# Substitutions in a nanobody against acylphosphatase

A leucine sits on a loop of acylphosphatase from Acidobacteriota, its hydrophobic side chain next in sequence to a charged arginine. Together with a glycine-rich loop and parts of the nearby helix and strands, it forms the site considered here.

Target sequence: MNIARRFFISGEVQGVGYRFFAQRAAARHQITGYVRNLPDGRVEVWAEGMPANIEGFKKDLATGPRLAIVEKIEEVAVEPTGQYTSFLIER

Starting nanobody sequence: QLQLVESGGGLVQAGGSLRLSCTASGSADAMGWFRQGPGKEREFVAVIAIASGRTYYVDSVKGRFTISRDNAKNTLYLQMNSLKSEDTAVYYCAAASRADGDTEYWGKGTRVTVSS

Folding the sequences together gives this model.
């Protein structure tokens, strides 16, 4: 049964390839949803998938690409929508 | 396509100082320094976020190394003070740009040797 999580990533995470990193990680972990840059400098990720896959995906999000500095990840449990067929980069 | 050229490496005695430079052919959103010692994996040293000016360092260089940038010259610097033999490595400049997939670009490196 799929679960859903909404992640907020803080640090130096915009302009460092984070969104493409997240998309590649989502593909590896069979995660659907989206990633986008927020106006406040954070990155937002919506993730739907199996619980074990979400855990693996979360570990990748905490690492980020080589030039990113991830300072904090906030995680919010949300209800899966079933509406995502892939993992999209949003504006 | 972003090109990065490092300079400033050399032989220096322990306790000495060096300043590394990296000139970029264009704009970047983040730039940083990495290093690779003999037989070791390339490791993070320092990064600067260009827009915010925020800097981050690996713990082993805090207080000794300073990363900075001259925006007018598209040049990244690493001021290395109180050098130790453990700092001996090839130092690489890296950059990322928000344009076209946030591709990572790497320089060819500059060698730093710290003698006792």
């Amino acid at each position: 049964m799929n679960i859903a999580r909404r992640f907020f990533i803080s640090g130096e995470v915009q302009g460092v390839g984070y969104r493409f990193f997240a998309q590649r990680a989502a593909a590896r972990h069979q995660i659907t949803g989206y990633v986008r840059n927020l106006p406040d400098g954070r990155v937002e990720v919506w993730a739907e998938g199996m619980p074990a896959n979400i855990e693996g995906f979360k570990k990748d999000l905490a690492t980020g690409p080589r030039l990113a500095i991830v300072e904090k990840i906030e995680e919010v449990a949300v209800e899966p929508t079933g509406q995502y067929t892939s993992f999209l980069i949003e504006r | 396509q972003l090109q990065l050229v490092e300079s400033g490496g050399g032989l220096v005695q322990a306790g000495g100082s060096l300043r590394l430079s990296c000139t970029a052919s264009g704009s970047a959103d983040a730039m940083g320094w990495f290093r690779q010692g003999p037989g070791k994996e390339r490791e993070f040293v320092a990064v600067i976020a260009i827009a915010s000016g925020r800097t981050y360092y690996v713990d082993s260089v805090k207080g000794r190394f300073t990363i900075s940038r001259d925006n007018a010259k598209n040049t990244l610097y690493l001021q290395m003070n109180s050098l130790k033999s453990e700092d001996t490595a090839v130092y690489y400049c890296a950059a990322a740009s928000r344009a076209d997939g946030d591709t990572e670009y790497w320089g060819k490196g500059t060698r730093v040797t710290v003698s006792s």

That leucine is the target's Leu67. Numbering runs sequentially along each chain and follows no antibody scheme. All structures and binding outcomes here are computed predictions, not measurements. Each trial alters the best design so far and is compared with it.

## Trial 1: A49F and R98E

If A49F and R98E were made together, binding would be expected to improve greatly. The starting nanobody cannot be placed reliably on the target, so there are no earlier contacts to compare. Now the binder's Phe49 lies against the target's Glu12, Val16 and Ile69. Its Glu98 rests on the target's Gly15, forms a salt bridge with Arg19 and hydrogen-bonds to Asn37.

Added hydrophobic surface and a complementary charge could both help, but this trial cannot separate them. Both substitutions are carried forward.

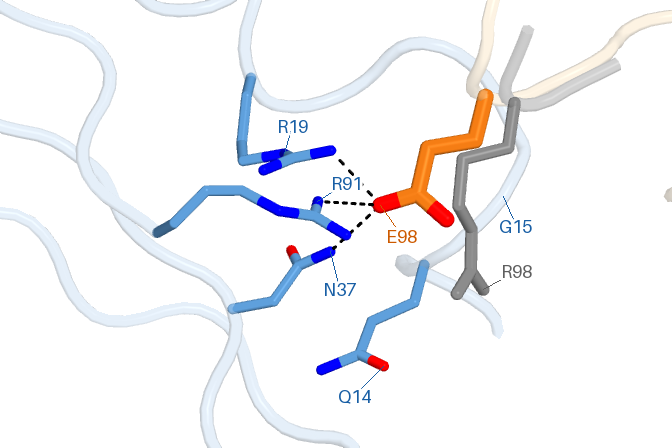
R98E is shown with the old side chain in gray, the new one in orange, and the target's Gln14, Gly15, Arg19, Asn37 and Arg91 in blue. The close-ups each come from a single predicted structure, whose polar contacts are dashed; only those that persist from model to model count as bonds in the text.

## Trial 2: D29G

D29G appears to improve predicted binding. The binder's Asp29 lies against the target's Gly15, whereas glycine only grazes Gly15 and Val16.

The benefit may come from the interface resettling once the side chain is gone. The binder's Phe49 now also reaches the target's Leu67 and Ala68, and its Ser52 replaces its Tyr56 as a hydrogen-bond partner of the target's Glu12. Binder Glu104 loses a hydrogen bond to the backbone of target Arg66. D29G is kept.

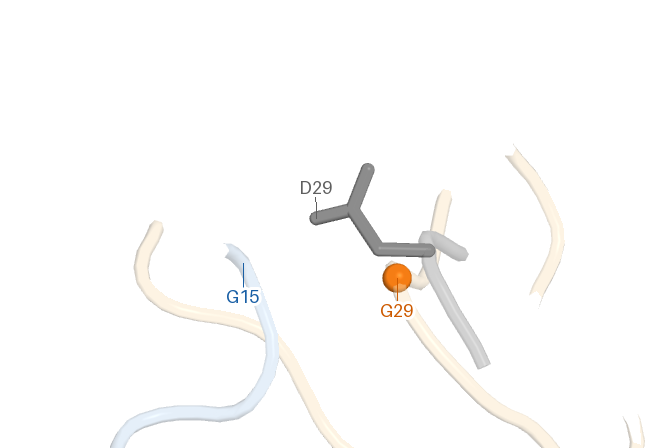
D29G is shown beside the target's Gly15.

## Trial 3: G32D

For the G32D variant, the prediction is much weaker binding. The binder's Gly32 only brushes the target's Leu67, yet with aspartate there the complex has no dependable arrangement. A charged group probably fits poorly so near a hydrophobic side chain. Gly32 stays.

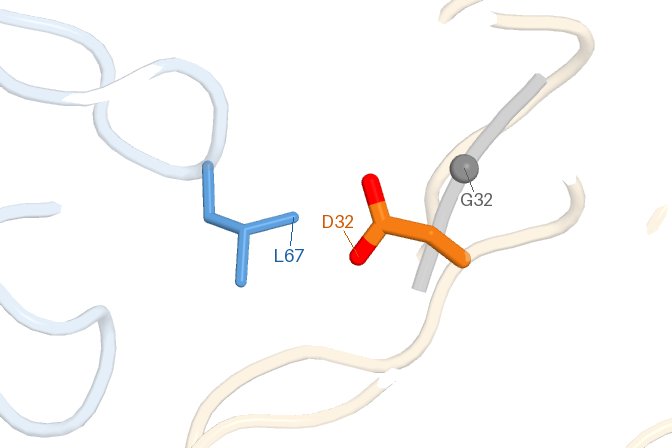
G32D is shown near the target's Leu67.

## Trial 4: A30F

If A30F were made, predicted binding would fall sharply. The binder's Ala30 makes glancing contact with the target's Val16 and Leu67, and phenylalanine leaves the nanobody without a reliable placement. Light contact need not mean spare room, and the ring may simply be too large. The alanine is retained.

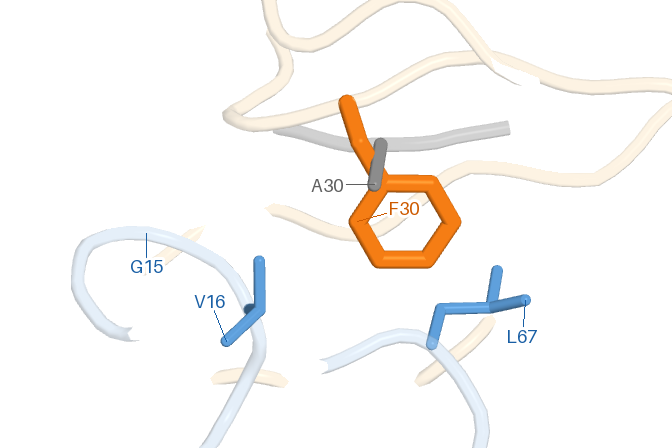
A30F is drawn with the target's Gly15, Val16 and Leu67.

## Trial 5: V47Y

V47Y appears to impair modelled binding severely. The binder's Val47 nestles against the target's Leu67 and Ile69, a natural match of aliphatic side chains. With tyrosine, no convincing complex emerges, perhaps because its long, polar-tipped ring cannot fit the same space. Val47 remains.

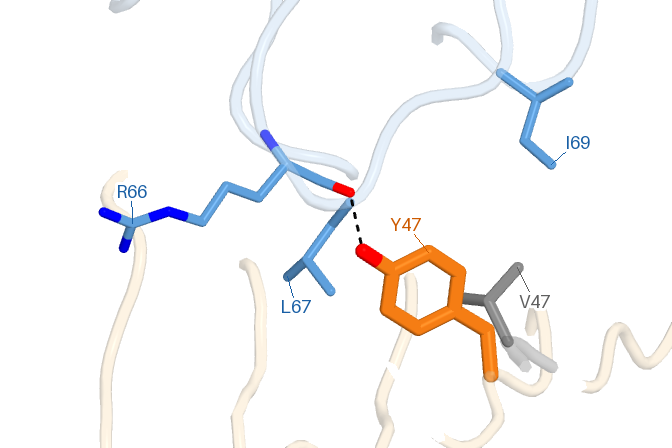
V47Y is shown with the target's Arg66, Leu67 and Ile69.

## Trial 6: E98R

With E98R, which restores the starting residue, the prediction is weaker binding. The binder's Glu98 lies along the target's Gly15 and Gly17 and pairs with Arg19. Arginine holds no steady contact, plausibly because Arg19 repels it.

The binder's Phe49 also withdraws from the target's Leu67 and Ala68, and the hydrogen-bond changes of trial 2 are reversed. This isolated substitution shows that glutamate contributes in its own right, and Glu98 stays.

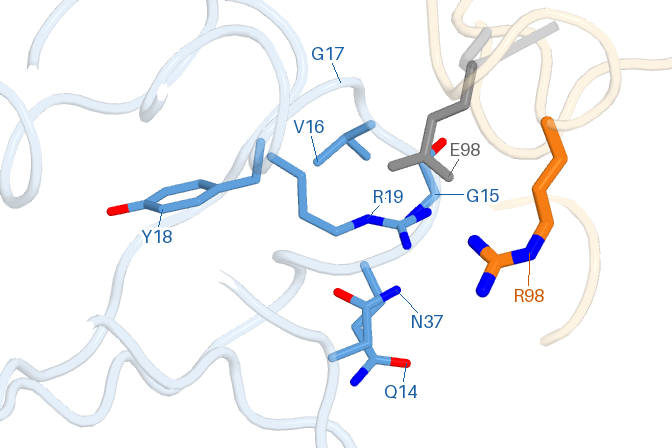
E98R is shown with the target's Gln14 through Arg19 and Asn37.

## Trial 7: S52I

If S52I were made, binding would be expected to weaken. The binder's Ser52 hydrogen-bonds to the target's Glu12, while isoleucine, lacking a hydroxyl, hardly meets it.

Binder Tyr56 switches its hydrogen bond from target Glu71 to Glu12, and binder Phe49 loses the target's Leu67 and Ala68. A regained bond from binder Glu104 to the target's Arg66 backbone evidently does not compensate. Serine is kept.

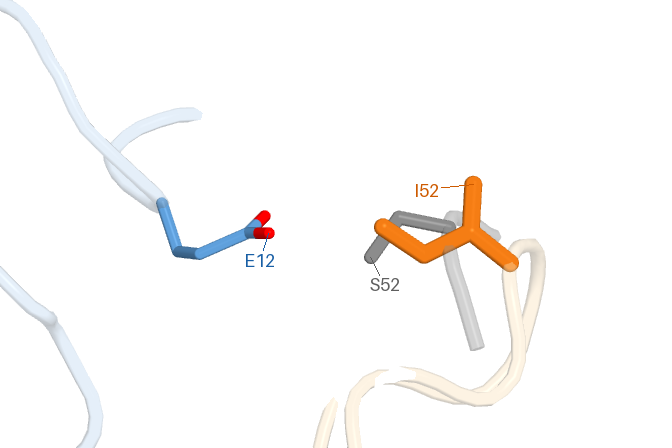
S52I is shown next to the target's Glu12.

## Trial 8: T103L

T103L appears to reduce predicted binding. The binder's Thr103 touches both Gly17 and Phe20 of the target, where a loop leads into a helix. Leucine keeps only Phe20, which suggests that threonine's compact shape matters more here than extra hydrophobicity. The substitution is dropped.

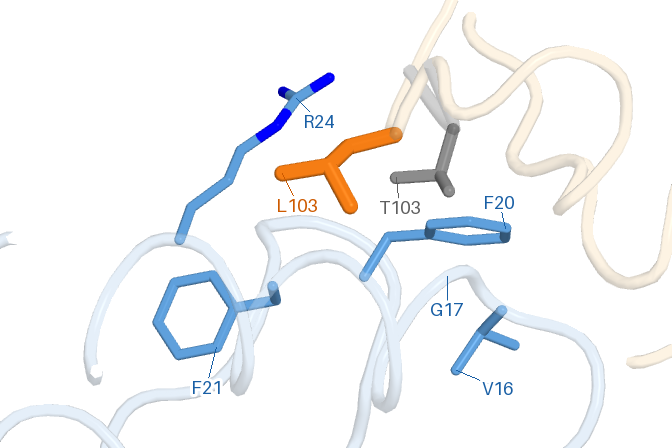
T103L is drawn with the target's Val16, Gly17, Phe20, Phe21 and Arg24.

## Trial 9: E98Y

The E98Y variant is predicted to bind less well. Tyrosine preserves the binder's contact with the target's Gly15 but gives up Gly17 and the salt bridge to Arg19. Binder Phe49 also loses target Ala68, and binder Ser52 its bond to target Glu12. As with arginine, the missing negative charge is a likely cause, and Glu98 remains.

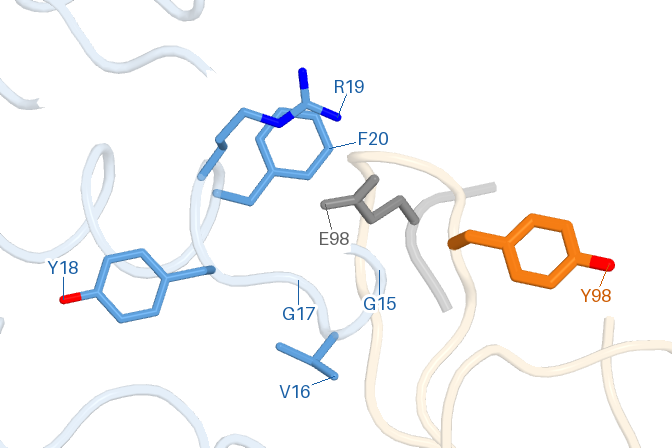
E98Y is shown along the target's Gly15 through Phe20.

## Trial 10: T103F

If T103F were made, modelled binding would be badly compromised. Where the binder's threonine fits against the target's Gly17 and Phe20, phenylalanine yields no trustworthy complex. Taken with leucine, this suggests a penalty that grows with bulk. Thr103 stays.

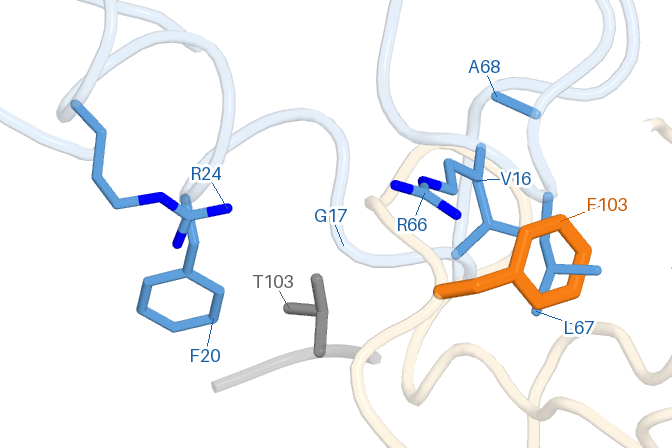
T103F is laid onto the earlier design's pose, with the target's Val16, Gly17, Phe20, Arg24 and Arg66 through Ala68.

## Trial 11: A94F

A94F appears to weaken computed binding greatly. The binder's Ala94 sits directly against the target's Leu67, and with phenylalanine the nanobody's placement becomes uncertain. A methyl group probably fills the available space already, so a ring would compete with the leucine. Ala94 is retained.

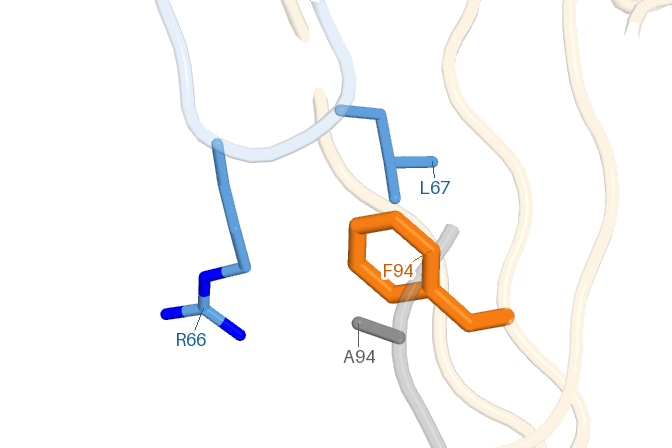
A94F is shown beside the target's Arg66 and Leu67.

## Trial 12: A96S

For A96S, the prediction is poorer binding. Alanine and serine both contact the target's Val16 and Leu67, so the local contacts do not explain the difference. Elsewhere, binder Ser52 loses its hydrogen bond to target Glu12, while binder Glu104 gains one to the target's Arg66 backbone. A hydroxyl may be costly to bury between hydrophobic side chains. Alanine stays.

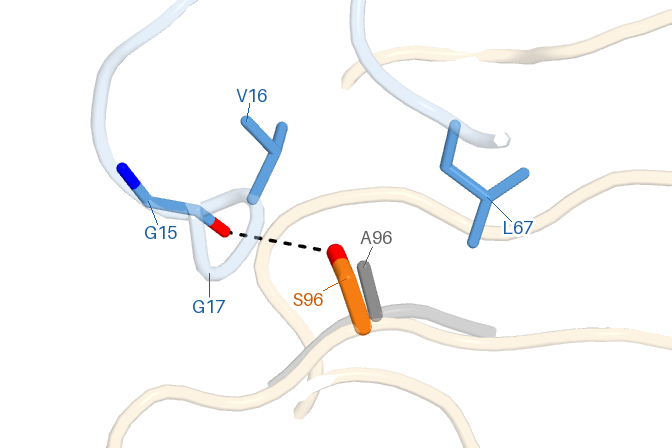
A96S is drawn with the target's Gly15, Val16, Gly17 and Leu67.

## Trial 13: A96F

If A96F were made, a large loss of binding would be expected. The binder's Ala96 tucks against the target's Val16 and Leu67, but the phenylalanine variant finds no reliable position. Alongside serine, this suggests that the side chain must be both small and nonpolar. The substitution is set aside.

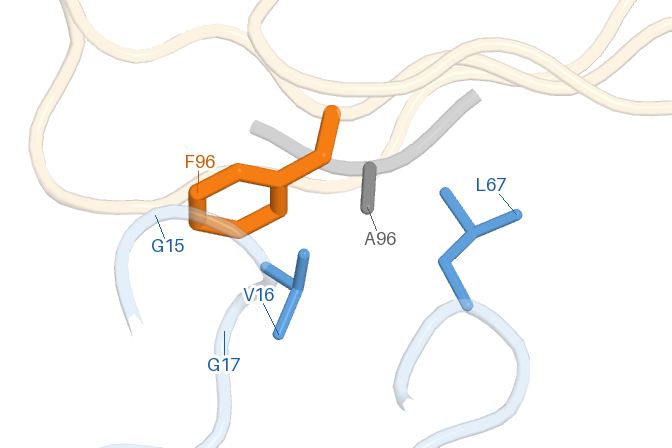
A96F is shown near the target's Gly15, Val16, Gly17 and Leu67.

## Trial 14: Y56N and E98S

Together, Y56N and E98S appear to impair predicted binding severely. The binder's Tyr56 lies on the target's Glu12 and Ile69 and hydrogen-bonds to Glu71, whereas asparagine keeps only Ile69. Binder Ser98 merely skims the target's Gly15 and Arg19, without glutamate's salt bridge or Gly17 contact.

Binder Arg54 gains contact with target Ile69 but loses its salt bridge to Glu12, and the binder's Ala94 and Ala96 come away from target Leu67. Shortening both side chains seems to loosen the interface broadly, though neither can be blamed alone. Neither substitution is kept.

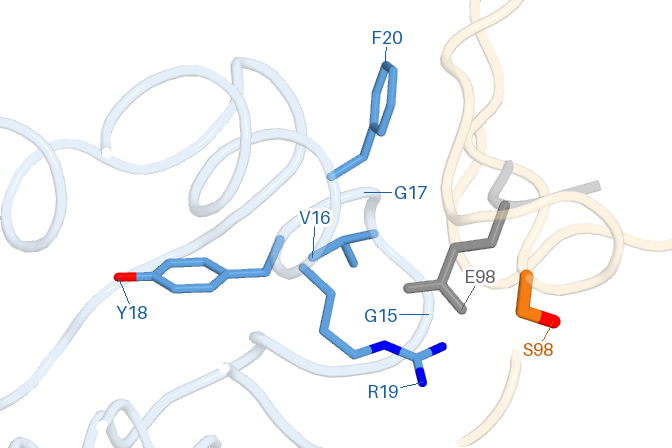
E98S is shown along the target's Gly15 through Phe20.

## Trial 15: G101I

The G101I variant is predicted to bind better. The binder's Gly101 scarcely reaches the target's Phe20 and Arg24, while isoleucine settles against Phe20. Its branched hydrocarbon probably covers aromatic surface that glycine leaves exposed. G101I joins the best design so far.

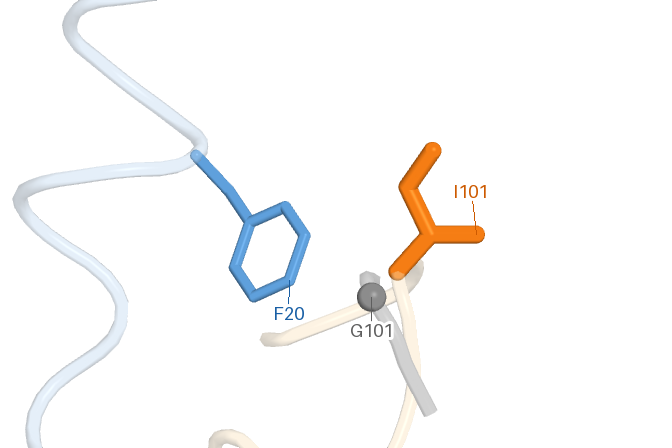
G101I is shown with the target's Phe20.

## Trial 16: A30I and F49I

If A30I and F49I were made together, predicted binding would drop steeply. In the best design so far, the binder's Ala30 rests on the target's Leu67, and its Phe49 spans the target's Glu12, Val16, Leu67, Ala68 and Ile69. The variant has no dependable bound arrangement. Crowding at position 30, loss of the broad ring at 49, or both could be responsible. Both substitutions are discarded.

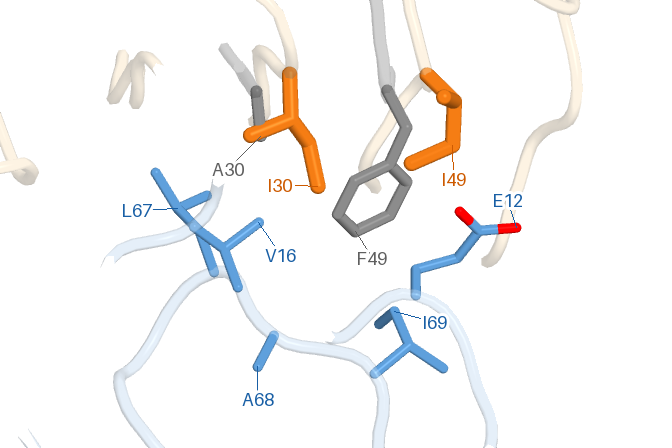
F49I and A30I are drawn with the target's Glu12, Val16, Leu67, Ala68 and Ile69.

## The design with D29G, A49F, R98E and G101I

The best design overall is the one from trial 15. It has a confidently modelled interface and is predicted to bind far better than the start.

Final sequence: QLQLVESGGGLVQAGGSLRLSCTASGSAGAMGWFRQGPGKEREFVAVIFIASGRTYYVDSVKGRFTISRDNAKNTLYLQMNSLKSEDTAVYYCAAASEADIDTEYWGKGTRVTVSS

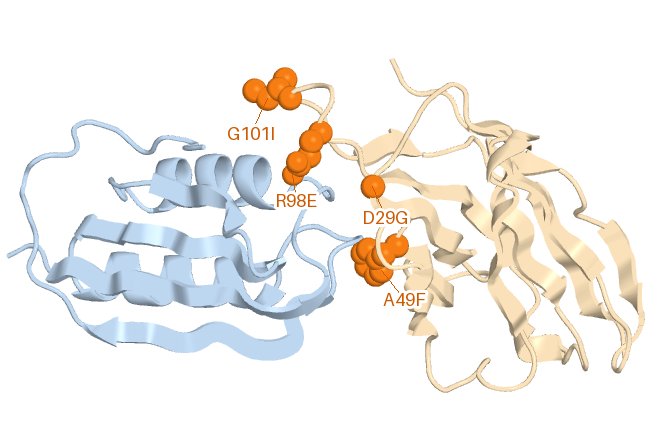
The whole final complex shows the target in pale blue and the binder in pale orange, with side chains that differ from the start as orange spheres.

## What this target wants from a binder

The predictions favor a close, nonpolar fit around the target's Leu67 and the nearby Val16 and Ile69. The binder supplies it through a broad aromatic ring at Phe49, a compact Val47, and small residues at Ala30, Gly32, Ala94 and Ala96. Glycine is preferred to aspartate at binder position 29. Against the target's Phe20, the favored binder residues are a hydrophobic Ile101 and a short Thr103.

Around that core, the predictions favor matched polar partners: a negative Glu98 for the target's Arg19, and a hydroxyl at Ser52 for the target's Glu12. In the final model, binder Arg54 also pairs with target Glu12, binder Tyr56 bonds to target Glu71, and the binder's Phe34, Glu104 and Trp106 contact target Arg66, though no trial isolates their contributions.

The binder substitutions to avoid, according to the predictions, are aromatic rings at 30, 47, 94 and 96, added bulk at 103, aspartate at 32, serine at 96, and those that remove the hydrogen bond at 52 or the negative charge at 98.